User: Which surface of Bacillota acylphosphatase does this minibinder cover?

Target: METPVERRRICFYGRVQGVGFRYHLMQDARNQGLTGWVRNLADGSVEAEIQGPSAAIDYVILNLGKGRWIRVEKMDSEKIPLVDEEHGFRVTGYY

Starting binder: QIERLYAAALENVRKIREILAGSESAAMRRAGERLERFIREGKSPGEVEKALNAFISAVPKNAGGGNNDKKQKFLQHFNRIRDALEEIERLLQ

Here is the predicted structure of the unmutated complex.
């Protein structure tokens, strides 16, 4: 049974840059069929927009714990409007 | 001091299992029990890490339950387990 499709903007704080976070998130998001993007921000945080079934988004977030060097200390999450005809999940921004 | 680090790791595993108690499956329970046993037995950081990853893999998709604070606490406890294992590994070097 699938859960409702939603889109979230999530900001991740902690040891999240330079530790493989974006590629870990991208790989898991793609494996779950989620769409959206992830990018580093200048303040050291990581921002993502993730769209798909809410349970799949939660699963991807919980699996960030498998990242040996990743240390998420805080997350700010909000639901935002869906994006129509979005395909794939990618790392974006100028890094 | 290594004994205290293993105790801290064990405590954090127990906290994670508490957070996820409402979603626990038989597979997740078995993986969690094995992980705690490995820590209690003082298995190497590498062996404990493999058991930890197996435990995470057994977590059902719905375990995060839409609650941002619950997911944040979950990851914070993982941080503490990882930090403890990292320090044990450094001390055994």
């Amino acid at each position: 049974m699938e859960t409702p499709v939603e889109r979230r903007r999530i900001c991740f704080y902690g040891r999240v840059q330079g530790v493989g976070f974006r590629y870990h998130l991208m790989q898991d998001a793609r494996n779950q069929g989620l769409t959206g993007w992830v990018r580093n921000l200048a303040d050291g945080s990581v921002e993502a927009e993730i769209q798909g079934p809410s349970a799949a988004i939660d699963y991807v977030i919980l699996n960030l714990g498998k990242g040996r060097w990743i240390r998420v200390e805080k997350m700010d999450s909000e639901k935002i409007p869906l994006v129509d005809e979005e395909h794939g999940f990618r790392v974006t921004g100028y890094y | 001091q290594i004994e205290r680090l293993y105790a801290a790791a064990l405590e954090n595993v127990r906290k994670i299992r508490e957070i996820l108690a409402g979603s626990e499956s038989a597979a997740m329970r078995r993986a969690g029990e094995r992980l705690e046993r490995f820590i209690r037995e003082g298995k190497s950081p590498g062996e404990v890490e493999k058991a930890l990853n197996a435990f995470i893999s057994a977590v059902p998709k719905n375990a995060g339950g839409g609650n941002n604070d619950k997911k944040q606490k979950f990851l914070q406890h993982f941080n503490r387990i990882r930090d403890a294992l990292e320090e044990i590994e450094r001390l055994l070097q």

Model: It covers a target helix, the following loop and the neighboring strand, mainly using its own third and fourth helices. All structures and binding effects here are a prediction model's presumably reasonable guesses, not measurements.

User: With the start as the current lead, what does Gln72Tyr/Arg82Glu do to the binder?

Model: Both original residues hydrogen-bond to target backbone, Gln72 at Met75 and Arg82 at Gly65 and Lys66. The mutant shows a large predicted loss, with no reliable placement on the target. Glutamate probably suits backbone oxygens poorly, though either swap could be responsible.

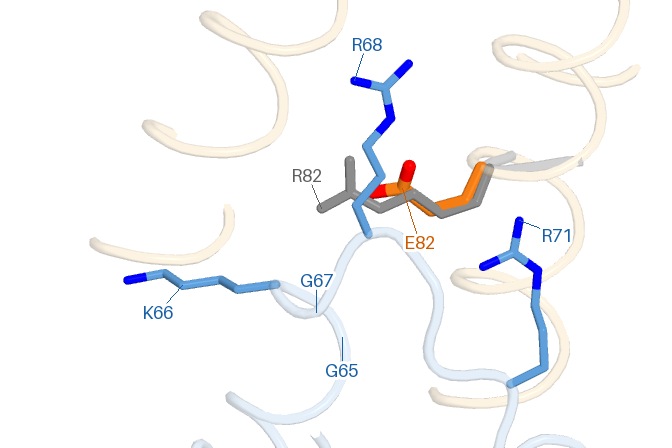
Arg82Glu overlaid on the lead's pose near target Gly65 and Lys66, with the old side chain gray, the new orange and target residues blue. Dashes in these pictures mark polar contacts in a single prediction; the description keeps to bonds found in a majority of the models.

User: What about Asn68Met/Arg82His?

Model: Besides Arg82, this replaces Asn68, which bonds to the backbone of target Met75. It is predicted to weaken binding sharply, leaving the pose uncertain. Methionine cannot keep that bond, and histidine may lack arginine's reach.

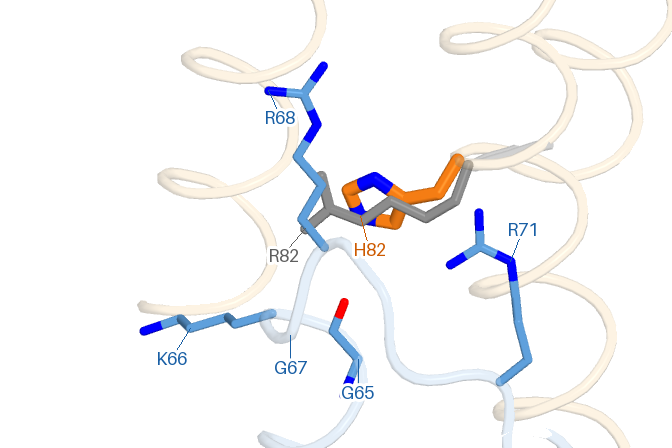
Arg82His overlaid on the lead's pose near target Gly65 and Lys66.

User: And Ser57Asp/Val59Ala?

Model: Ser57 hydrogen-bonds to target Lys66, while Val59 grazes target Tyr59 and Leu62. Predicted binding is essentially unchanged, so neither swap is kept. Asp57 forms a salt bridge with that lysine, perhaps an even trade, and Ala59 still brushes the leucine.

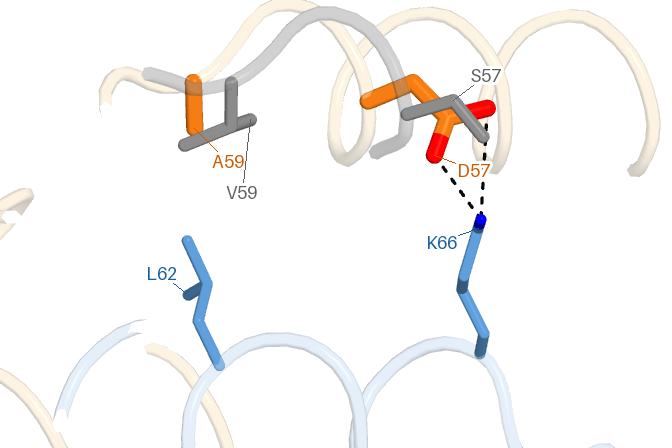
Ser57Asp/Val59Ala with target Leu62 and Lys66.

User: How does Gln72Asp fare?

Model: Gln72 lies against target Lys74 while bonding to the Met75 backbone. The swap is predicted to impair binding severely, and no clear pose emerges. Aspartate is shorter and cannot donate a hydrogen bond, which may cost it the hold on the strand.

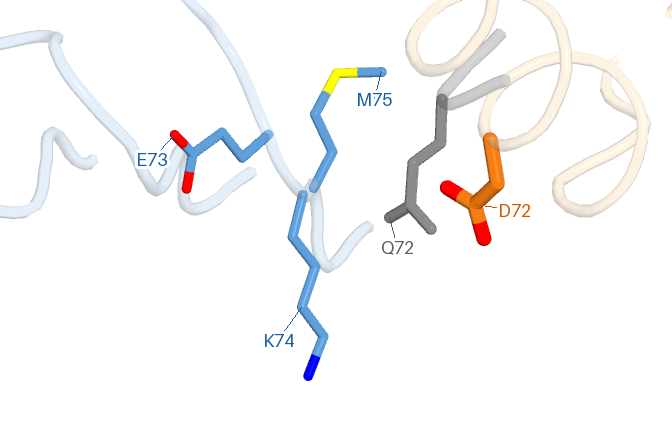
Gln72Asp with target Glu73, Lys74 and Met75.

User: What happens with Ser57Asp/Asp83Ala?

Model: Ser57 contacts target Lys66, and Asp83 forms a salt bridge with target Arg71. The predicted loss is large, with no dependable pose. Since Ser57Asp was tolerated earlier, suspicion falls on Asp83Ala.

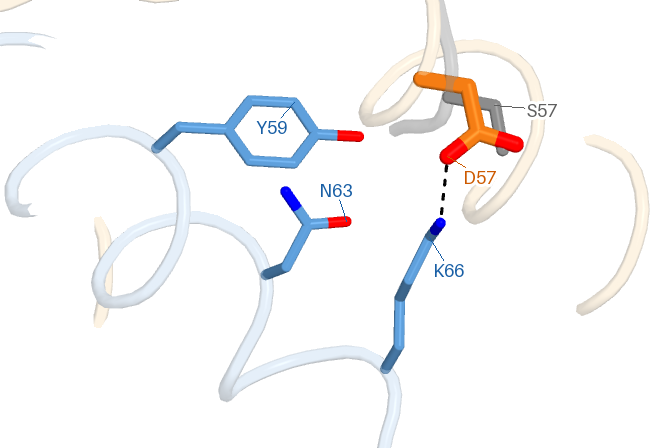
Ser57Asp with target Tyr59, Asn63 and Lys66.

User: And Ala63Leu/Asp83Gln?

Model: Ala63, in a binder loop, only skims target Leu62, while Asp83 pairs with target Arg71. Binding is predicted to weaken greatly, and the new contacts are unresolved. Neutral glutamine gives up the charge pair, although a bulkier loop could also hurt.

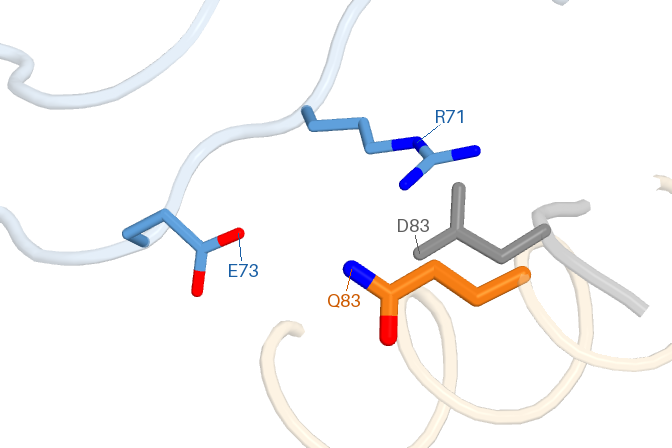
Asp83Gln with target Arg71 and Glu73.

User: What of Glu49Leu/Arg82Gln?

Model: Glu49, on the third helix, forms a salt bridge with target Arg68, which Arg82 also touches. A steep predicted loss follows, without a trustworthy pose. Both swaps remove a charge facing the target loop, so either may contribute.

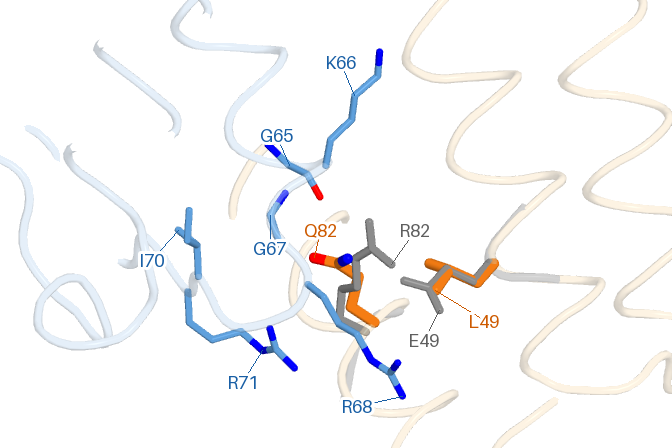
Glu49Leu/Arg82Gln overlaid on the lead's pose near target Gly65, Lys66 and Arg68.

User: What does Asp83Ala do alone?

Model: It removes one acidic partner of target Arg71, and is predicted to impair binding heavily. The binder finds no settled position, suggesting that this salt bridge is an anchor.

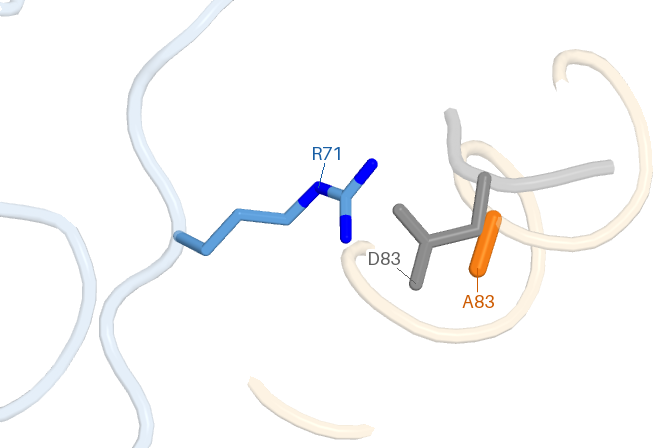
Asp83Ala with target Arg71.

User: And Arg82Asp?

Model: Arg82 reaches the target backbone while leaning on target Arg68 and Arg71. This swap brings a large predicted loss and no credible pose. Despite the nearby arginines, a short acid is probably repelled by the backbone oxygens at the target helix's end.

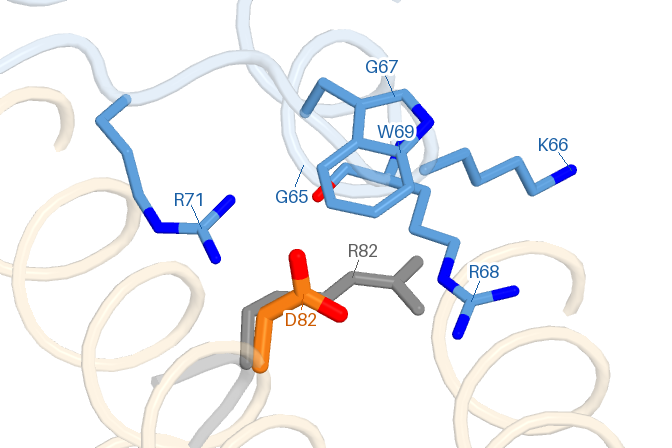
Arg82Asp overlaid on the lead's pose near target Gly65, Arg68 and Arg71.

User: How about Gly65Arg/Arg82Glu?

Model: Binder Gly65 lightly touches target Asp58, and Arg82 supplies the bonds just described. The pair is predicted to weaken binding drastically. Contacts cannot be assigned, but the acid at position 82 may be explanation enough.

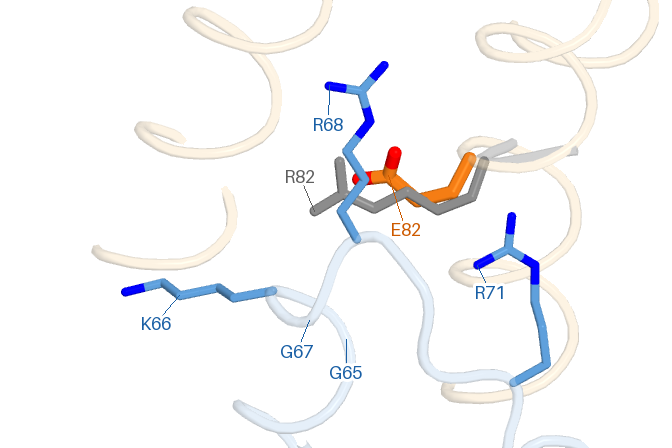
Arg82Glu overlaid on the lead's pose near target Gly65, Lys66 and Arg68.

User: What does Glu86Trp do?

Model: Glu86 also forms a salt bridge with target Arg71. Predicted binding holds about level, and the start remains the current lead. Trp86 rests against target Trp69, so aromatic contact may offset the lost bridge, or that bridge may matter little.

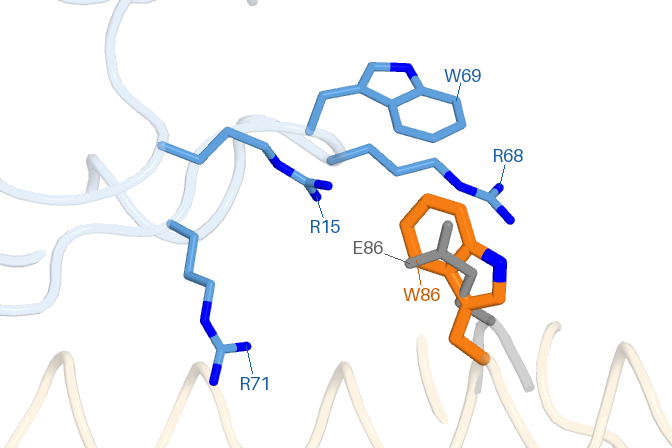
Glu86Trp with target Trp69 and Arg71.

User: And Lys71Leu?

Model: Binder Lys71, on the fourth helix, lies against target Ile61 and Leu62 and pairs with Asp58, but sits near the positive target Arg8. The swap is predicted to improve binding, making this mutant the current lead. Leu71 still touches the first three of those residues, and binder Ile56 gains contact with target Gly65. Relieving repulsion and matching a hydrophobic patch probably outweigh the lost salt bridge.

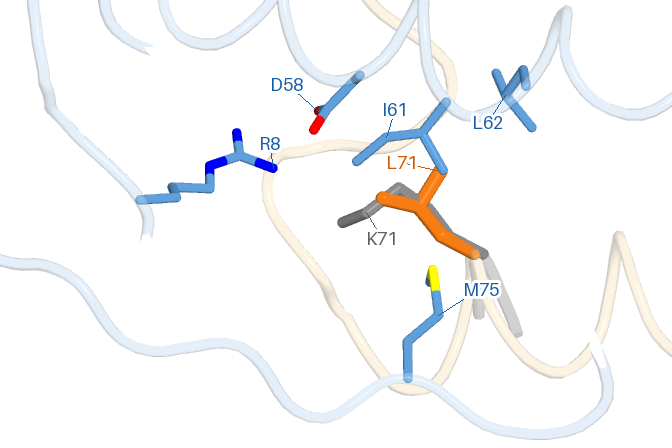
Lys71Leu with target Arg8, Asp58, Ile61 and Leu62.

User: What does Arg82Asp do on this background?

Model: Here Arg82 bonds to the backbone of target Gly65 and touches target Arg68. The predicted loss is again large and the pose uncertain. Leu71 apparently cannot compensate for an acid here.

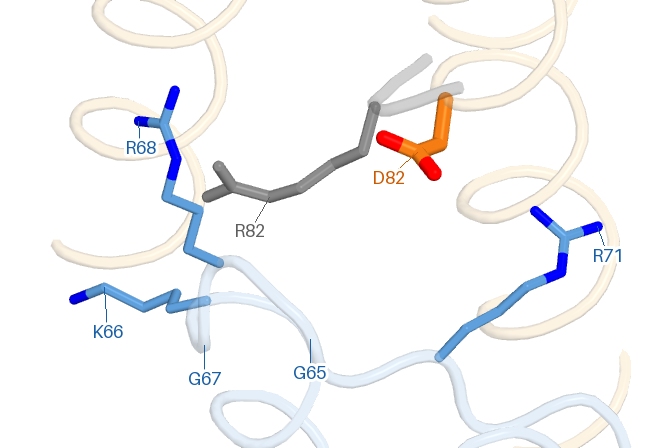
Arg82Asp with target Gly65 and Arg68.

User: How about Ile56Lys?

Model: Ile56, on the third helix, nestles against target Asn63, Gly65 and Lys66. Lysine is predicted to impair binding severely. It keeps only the Asn63 contact, and binder Phe78 loses touch with target Gly65. A flexible, charged side chain likely fits this snug spot poorly.

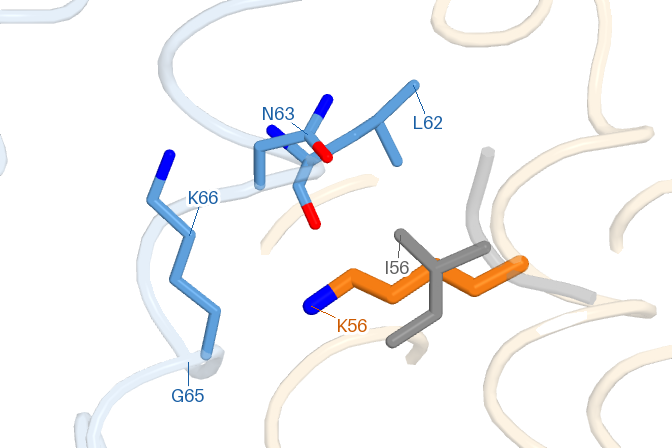
Ile56Lys with target Asn63, Gly65 and Lys66.

User: And Phe78Ile/Arg82Lys?

Model: Both residues meet target Gly65, Phe78 through packing and Arg82 through a hydrogen bond. The result is a predicted gain, so both swaps join Leu71 in the current lead. Ile78 keeps the glycine contact, while Lys82 bonds to the backbone of target Gly65, Gly67 and Ile70. Its compact charged tip may fit among those oxygens well enough to offset the like charge of nearby target Arg71, but neither swap is tested alone.

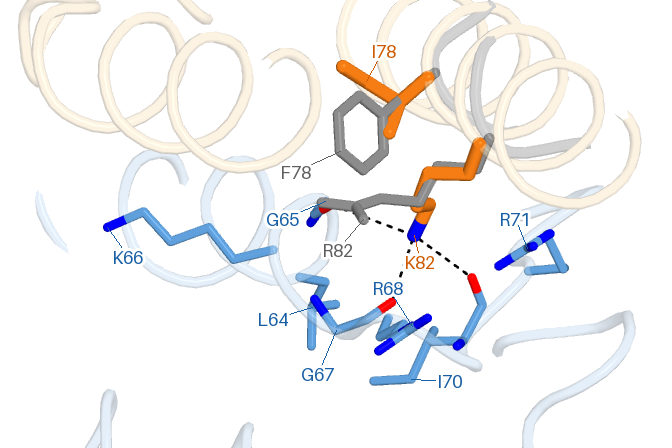
Phe78Ile/Arg82Lys with target Gly65, Gly67, Ile70 and Arg71.

User: What about Asn68Thr/Phe74Val?

Model: Asn68 bonds to the backbone of target Met75, and Phe74 covers target Leu62. Little change in binding is predicted, so the current lead stays. Thr68 loses the bond but still touches target Met75 and Ser77. Val74 retains the leucine contact, and neighbors repack around it, possibly compensating for its smaller size.

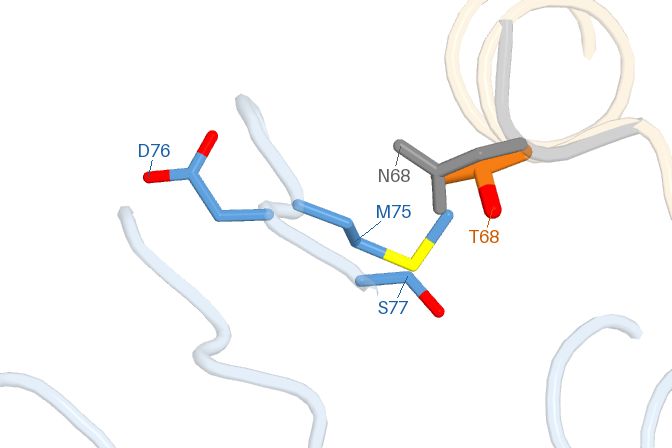
Asn68Thr with target Met75, Asp76 and Ser77.

User: Which design is best overall?

Model: The Lys71Leu/Phe78Ile/Arg82Lys mutant, whose swaps together are predicted to strengthen binding greatly over the start.

Its sequence: QIERLYAAALENVRKIREILAGSESAAMRRAGERLERFIREGKSPGEVEKALNAFISAVPKNAGGGNNDKLQKFLQHINRIKDALEEIERLLQ

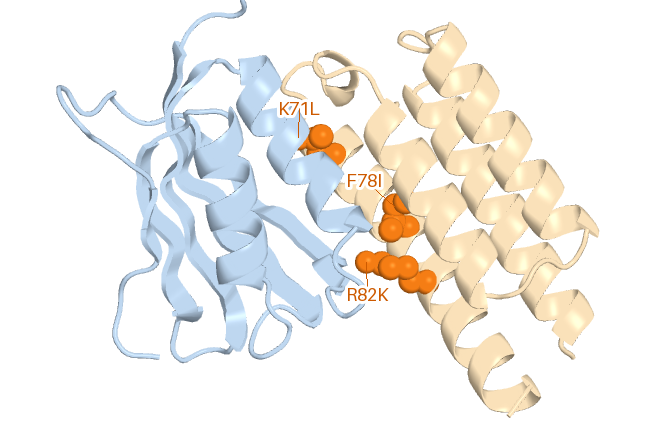
The final complex, with the target pale blue, the binder pale orange and the Lys71Leu/Phe78Ile/Arg82Lys side chains as orange spheres.

User: What does this target want from a binder?

Model: The predictions favor a positive hydrogen-bond donor at binder position 82, facing the backbone oxygens where the target helix turns into the loop. Lysine there, together with Ile78, fares best. They also favor aspartate at 83 for target Arg71, glutamine at 72 for the strand backbone, and hydrophobic side chains at 56 and 71 against the target helix.

Binder positions 57, 59, 68, 74 and 86 appear more forgiving, at least for some swaps. The changes to avoid, by these predictions, are an acid at 72 or 82, loss of the charge at 83, and lysine in the hydrophobic contacts at 56 or 71.